# Design review: a minibinder against a Tissierellia zinc ribbon protein

The target was a zinc ribbon domain-containing protein from Tissierellia, possibly a single domain of the full protein.

Target sequence: MTVDLNDLISRKRIRFELGESTMPKRYRDFCLRVIDSERLTPTVEIAQFKPLKVKEYTRDACGRTFYISQCPKCGCGLDGNQVQRFCHGCGQRLEWEQ

The site ran across the target's strands and loops from E56 to N81. It offered aromatic and aliphatic side chains (Y57, F66, Y67, I68), positive charges (R59, R64) and an accessible strand edge.

The starting design was an 84-residue minibinder: SRALEYRIAMFVAVQEDVDNMPHHTQSIVRNYLGSRPFEEARRELARARSDDEKRRIARRYLLSSLSSRDAEALRRALGFRLAQ

Predicted structure:
Amino acid sequence: MTVDLNDLISRKRIRFELGESTMPKRYRDFCLRVIDSERLTPTVEIAQFKPLKVKEYTRDACGRTFYISQCPKCGCGLDGNQVQRFCHGCGQRLEWEQ
Amino acid sequence: SRALEYRIAMFVAVQEDVDNMPHHTQSIVRNYLGSRPFEEARRELARARSDDEKRRIARRYLLSSLSSRDAEALRRALGFRLAQ
Repeated sequence: MTVDLNDLISRKRIRFELGESTMPKRYRDFCLRVIDSERLTPTVEIAQFKPLKVKEYTRDACGRTFYISQCPKCGCGLDGNQVQRFCHGCGQRLEWEQ
Repeated sequence: SRALEYRIAMFVAVQEDVDNMPHHTQSIVRNYLGSRPFEEARRELARARSDDEKRRIARRYLLSSLSSRDAEALRRALGFRLAQ
């Protein structure tokens, strides 16, 4: 099953826009009940947005030590000098060791 | 020079780590080094008995295969950085 990212909208933003609308309160309250319904499960699994720890390890070669930082999901190399929040290769959200 | 010695060490580290890399990452290495030099360097490094021998092997392939600019691009793409 593929998710069209252009179909994704924020429940929080919809709630805000309903609060700013001029529609009668009873209609607004009905709409809020709909968007907060337990039957509306997220289209995208929450696990896809859970940050995963960057895979880091070392290699010694010819008297020098290198740190290697990789995406834990796809293995894409990550420039550890920049603390990027998302993998540029697969979109996985990243958590960097402190 | 210190810049060349750094590149030599990185070349060796990459070649010795390549089997632990995903296929996509291995392709990046081959694109920078050329497939034939890449495999030849791996075989020679596997037989090397000392760091001095590894430096000699790496220097030969670096001078023919990888500019300083390309080495930096490869470092960033693979996620390597010098620890100390």

Its first helix lay against target F66, while binder residues 79 to 83 paired with the backbone of target T65, Y67 and S69. Structures and binding effects alike came from a prediction model, so they are presumably sensible estimates, but none was measured. Each trial mutated the current lead, the best design up to that point, and was compared with it.

## Trial 1: positions 10 and 79

Changing M to V at position 10 and G to L at position 79 gave a large predicted loss. Binder M10 had rested against target F66, and binder G79 had made a backbone hydrogen bond with target S69. The model could not place the variant reliably. Valine may have been too short to reach the ring, or leucine may have distorted the approach to the binder's strand.

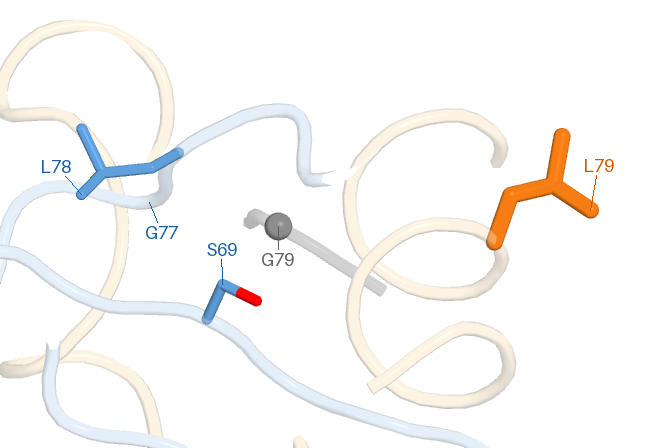
G to L at position 79, overlaid on the earlier pose, with the old residue in gray, the new in orange, and target S69, G77 and L78 in blue. Here and below, any dashes link polar atoms that lie close in one sampled model; the discussion ignores those that don't recur across predictions.

## Trial 2: positions 17 and 83

With D to H at position 17 and A to R at position 83, the design ranked worse. Binder D17, in the first helix, had formed a salt bridge with target R59 and a hydrogen bond with target Y57; binder A83 had paired with the backbone of target T65. The new arrangement was uncertain. Losing the negative charge was a plausible cause, though the arginine could also have contributed.

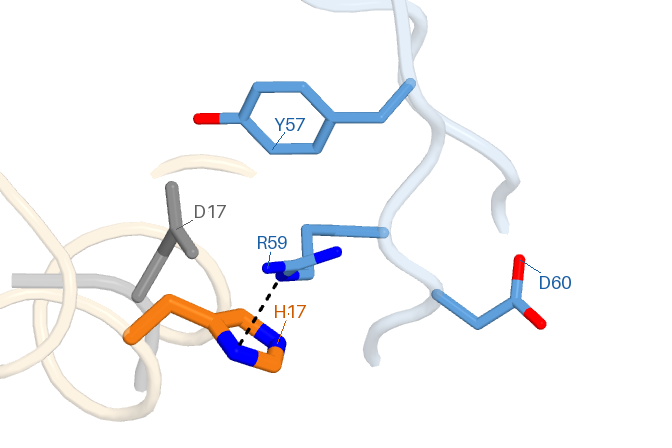
D to H at position 17, with target Y57, R59 and D60.

## Trial 3: positions 6 and 83

The predicted effect of Y to W at position 6 with A to S at position 83 was negative. Binder Y6, in the first helix, had leaned on target F66, and binder A83, just past the strand, on target T65 and Y67. No dependable complex emerged. The larger ring may have fitted poorly, or polar serine may have suited that surface less than alanine.

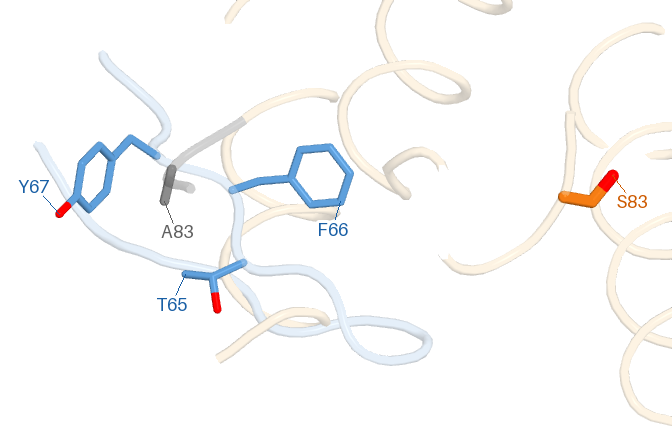
A to S at position 83, overlaid on the earlier pose beside target T65, F66 and Y67.

## Trial 4: position 76

Mutating R to N at position 76 made the design less likely to bind, by the model. Binder R76, in the fifth helix, had formed a salt bridge with target D79. Short, neutral asparagine could not supply that charge pairing, which probably explained the loss, although the variant's placement was unresolved.

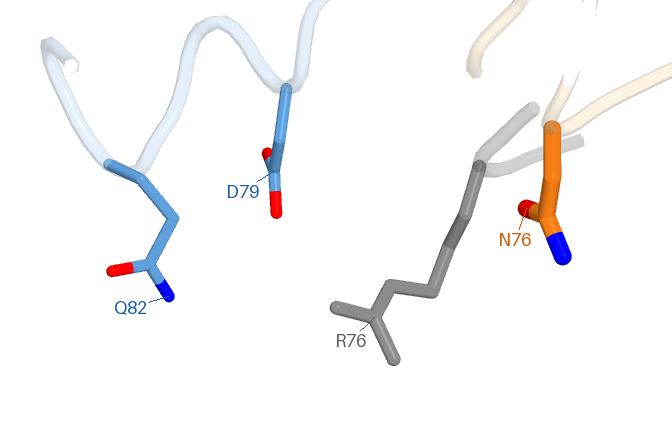
R to N at position 76, with target D79 and Q82.

## Trial 5: position 2

R to D at position 2 left the ranking about the same and was not kept. At the start of the first helix, binder R2 had only grazed target R64, whereas D2 formed a salt bridge with it. The contacts did not explain why this brought no gain; exposed ion pairs often do little more than replace interactions with water.

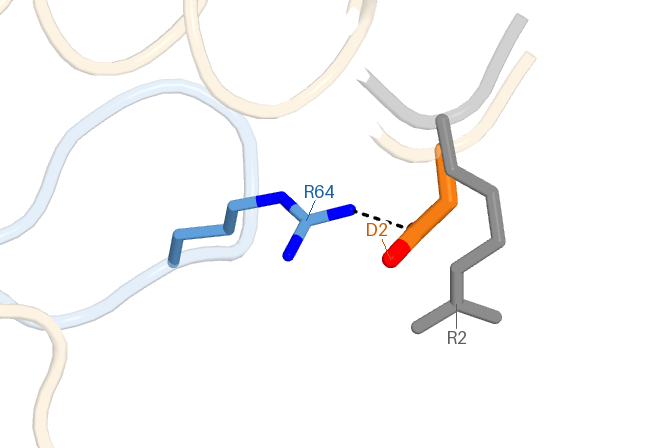
R to D at position 2, with target R64.

## Trial 6: positions 51 and 80

D to Y at position 51, combined with F to I at position 80, ranked far worse. Binder D51, in the fourth helix, had touched target C62, and binder F80, in the strand, had covered target F66 and I68. The model found no convincing fit. Isoleucine may have underfilled the hydrophobic patch, or tyrosine may have crowded the target's loop.

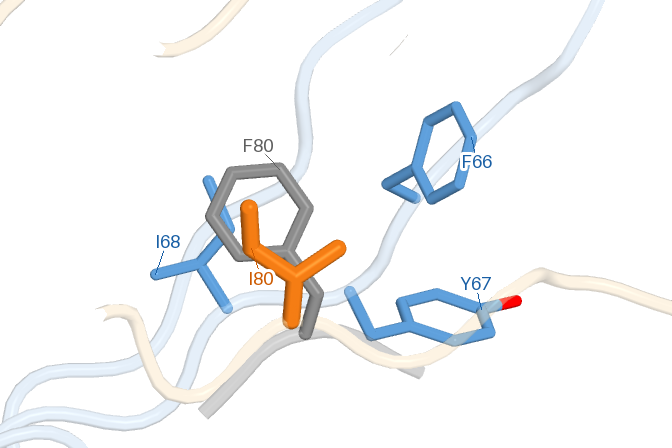
F to I at position 80, with target F66, Y67 and I68.

## Trial 7: position 25

T to N at position 25 produced a predicted gain, and the variant became the current lead. In the second helix, binder T25 had merely brushed target G75, while N25 hydrogen-bonded to its backbone. The amide's longer reach probably suited this loop. A backbone hydrogen bond also appeared between binder A77 and target G77.

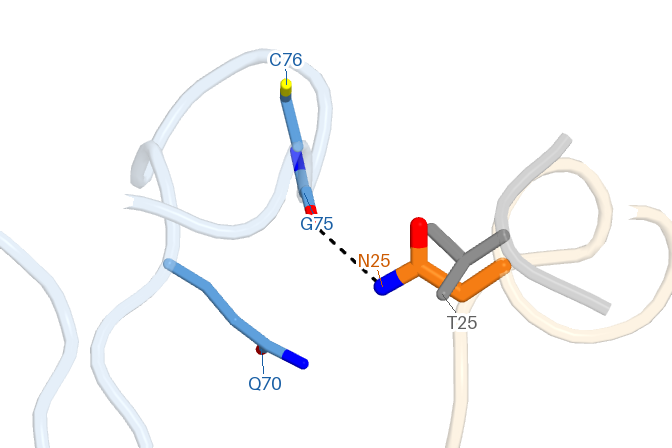
T to N at position 25, with target Q70, G75 and C76.

## Trial 8: position 13

A to W at position 13 was expected to reduce affinity sharply. Binder A13 had sat against target F66 on the inner face of the interface helix, and the variant had no trustworthy pose. The likeliest reading was steric: the first helix approached the target too closely to accommodate an indole ring.

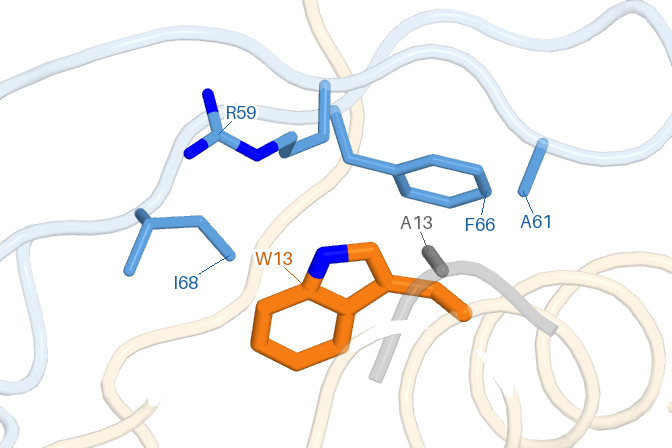
A to W at position 13, with target R59, A61, F66 and I68.

## Trial 9: positions 10 and 22

Together, M to F at position 10 and P to N at position 22 ranked better, and both were carried forward. Binder F10 kept methionine's contact with target F66, perhaps with better ring-to-ring packing. In a binder loop, P22 had lain against target G75, while N22 hydrogen-bonded to the backbone of target C74, something proline's side chain cannot do. Either mutation could have supplied the gain.

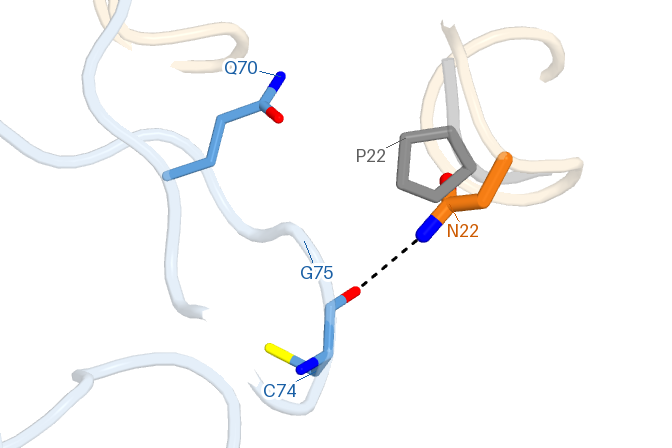
P to N at position 22, with target Q70, C74 and G75.

## Trial 10: positions 9 and 79

A to V at position 9 plus G to S at position 79 had a strongly negative predicted effect. Binder A9, in the first helix, had nestled against target R64 and F66, and binder G79 had bonded to the backbone of target S69. The new contacts could not be established. Valine may have been too bulky, or position 79 may have needed glycine's backbone freedom, an idea also consistent with trial 1.

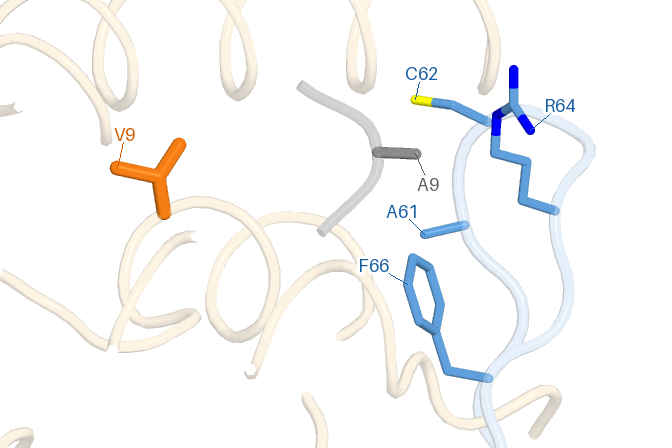
A to V at position 9, overlaid on the earlier pose beside target A61, C62, R64 and F66.

## Trial 11: positions 17 and 78

After D to S at position 17 and L to Q at position 78, the design was much less likely to bind, by the model, and its position on the target was unclear. Serine lacked the charge with which binder D17 had engaged target R59, echoing trial 2. Binder L78, in the fifth helix, had only skimmed target I68, S69, Q70 and G77, but a cost from making it polar could not be excluded.

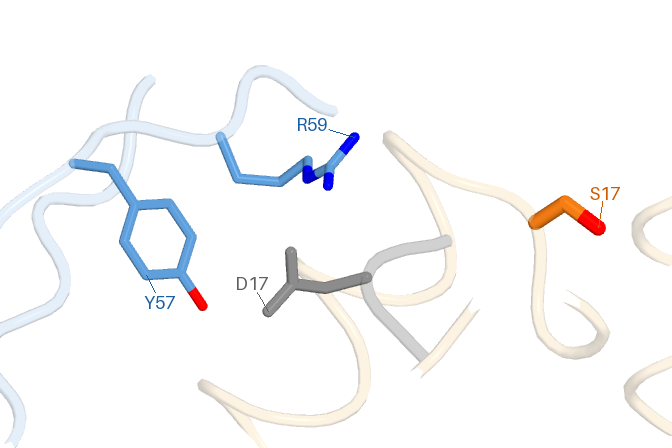
D to S at position 17, overlaid on the earlier pose beside target Y57 and R59.

## Trial 12: position 10

F to R at position 10 caused a large predicted loss. Binder F10 had pressed against target F66, and the variant could not be docked with confidence. Arginine presumably brought a charge into a hydrophobic contact that had accepted both methionine and phenylalanine, with possible repulsion from target R59.

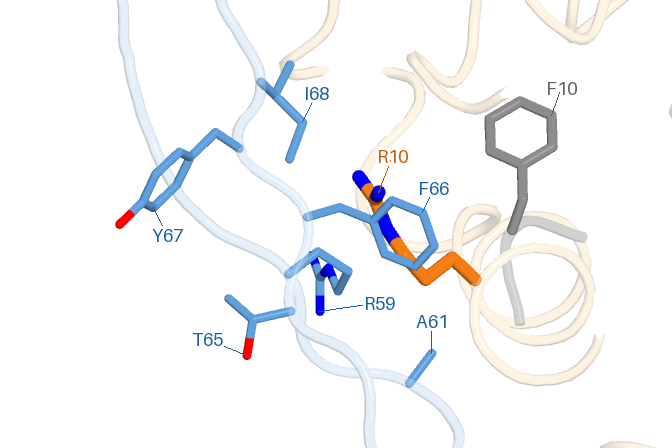
F to R at position 10, overlaid on the earlier pose beside target residues including R59, F66 and I68.

## Trial 13: positions 80 and 82

The variant carrying F to Q at position 80 and L to F at position 82 ranked far worse. From the binder's strand, F80 had met target F66 and I68, and L82 had met target R64 and F66. With no reliable structure, the cause stayed open: glutamine may have weakened the hydrophobic cluster, or the new phenylalanine may have overfilled it.

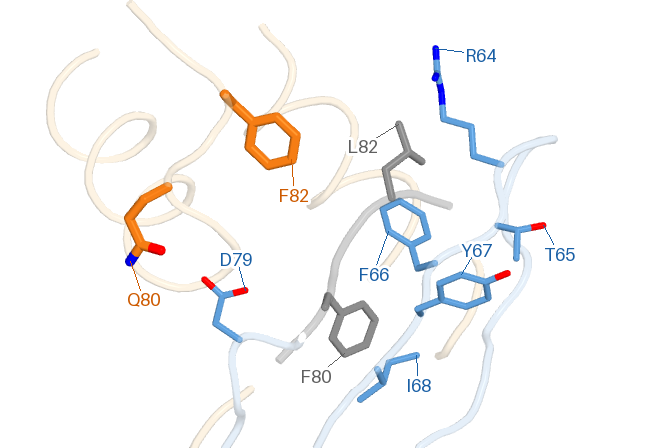
F to Q at position 80 and L to F at position 82, overlaid on the earlier pose beside target residues including R64, F66 and I68.

## Trial 14: positions 6 and 16

Y to N at position 6 and E to D at position 16 were together expected to enhance affinity, and both entered the current lead. Binder N6 exchanged tyrosine's contact with target F66 for a hydrogen bond to target R64, a natural partner for an amide oxygen. Binder position 16, also in the first helix, stayed in glancing contact with target R59 and D60, while binder R55 lost its hydrogen bond to the backbone of target C62. The contacts pointed toward position 6, but neither mutation was tested alone.

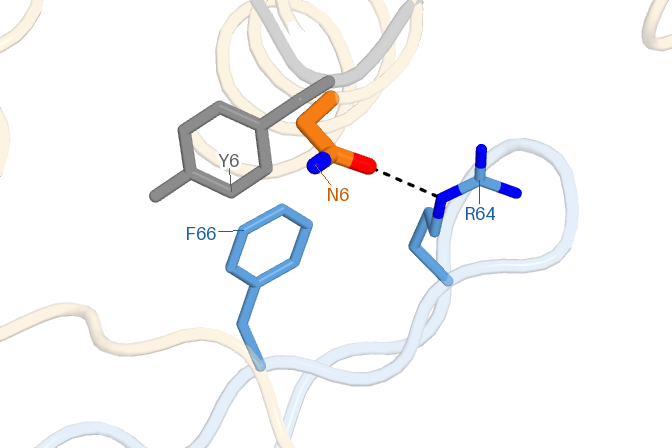
Y to N at position 6, with target R64 and F66.

## Trial 15: positions 68 and 71

The predicted effect of S to P at position 68 and A to V at position 71 was roughly neutral, and neither was retained. Both positions lay in the binder's fifth helix and made no persistent contact with the target before or after, which probably accounted for the tolerance.

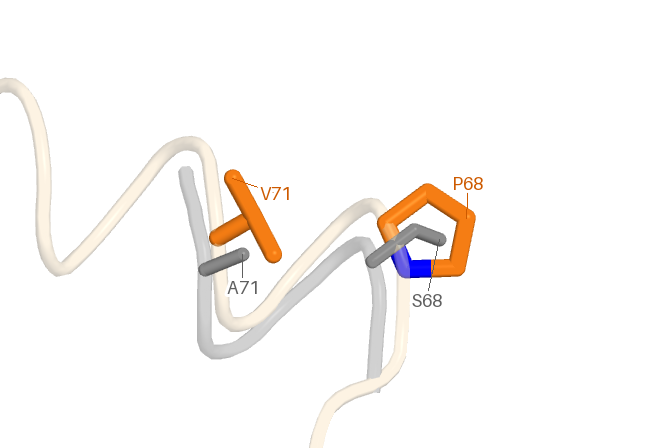
S to P at position 68 and A to V at position 71, with no target residue near enough to draw.

## Trial 16: position 76

R to Y at position 76 ranked about level with the current lead, which stayed in place. Both side chains only brushed target G77, and a new hydrogen bond from the backbone of binder L78 to target Q70 brought no clear benefit. Binder R76 no longer bridged to target D79 in this lead, which may explain why replacing it cost less than in trial 4, although the replacement also differed.

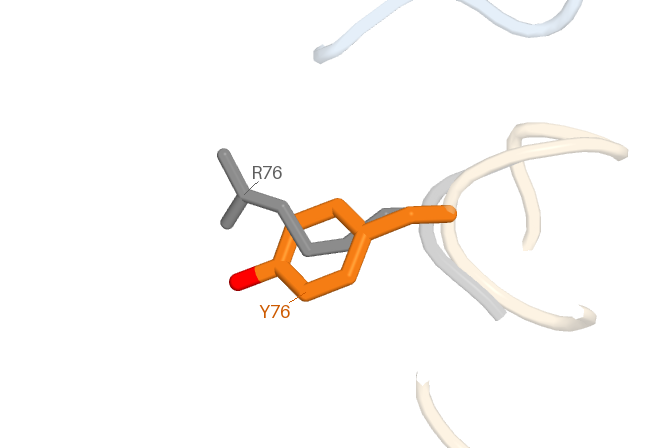
R to Y at position 76, with no target residue near enough to draw.

## The resulting design

The best design came from trial 14 and ranked far better than the start, with a confidently predicted interface. It carried Y to N at position 6, M to F at position 10, E to D at position 16, P to N at position 22 and T to N at position 25.

Final sequence: SRALENRIAFFVAVQDDVDNMNHHNQSIVRNYLGSRPFEEARRELARARSDDEKRRIARRYLLSSLSSRDAEALRRALGFRLAQ

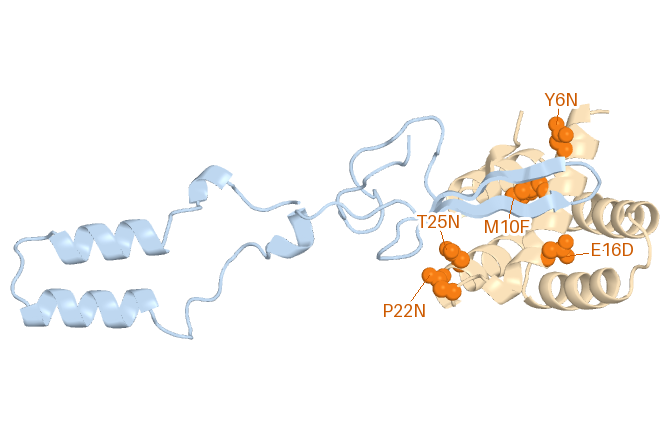
The whole final complex, with the target in pale blue, the binder in pale orange and the side chains that differ from the start as orange spheres.

## What this target wants from a binder

The predictions favored a hydrophobic cluster around target F66, with small binder residues at positions 9 and 13 and larger nonpolar ones at 10, 80 and 82. Beside it, binder G79, R81 and A83 paired with the target's strand edge through their backbones.

Around that core, the model preferred short polar side chains: binder D17 for target Y57 and R59, binder N6 for target R64, and binder N22 and N25 for the backbone of target C74 and G75. Of these, only N25 was tested in isolation.

The clearest things to avoid were a bulky ring at binder position 13 and a positive charge at 10, followed by removing binder R76 while it bridged to target D79. Variants that replaced binder A9, D17, G79, F80, L82 or A83 also ranked worse, always alongside another mutation, so the predictions favored keeping these residues without establishing what each contributed.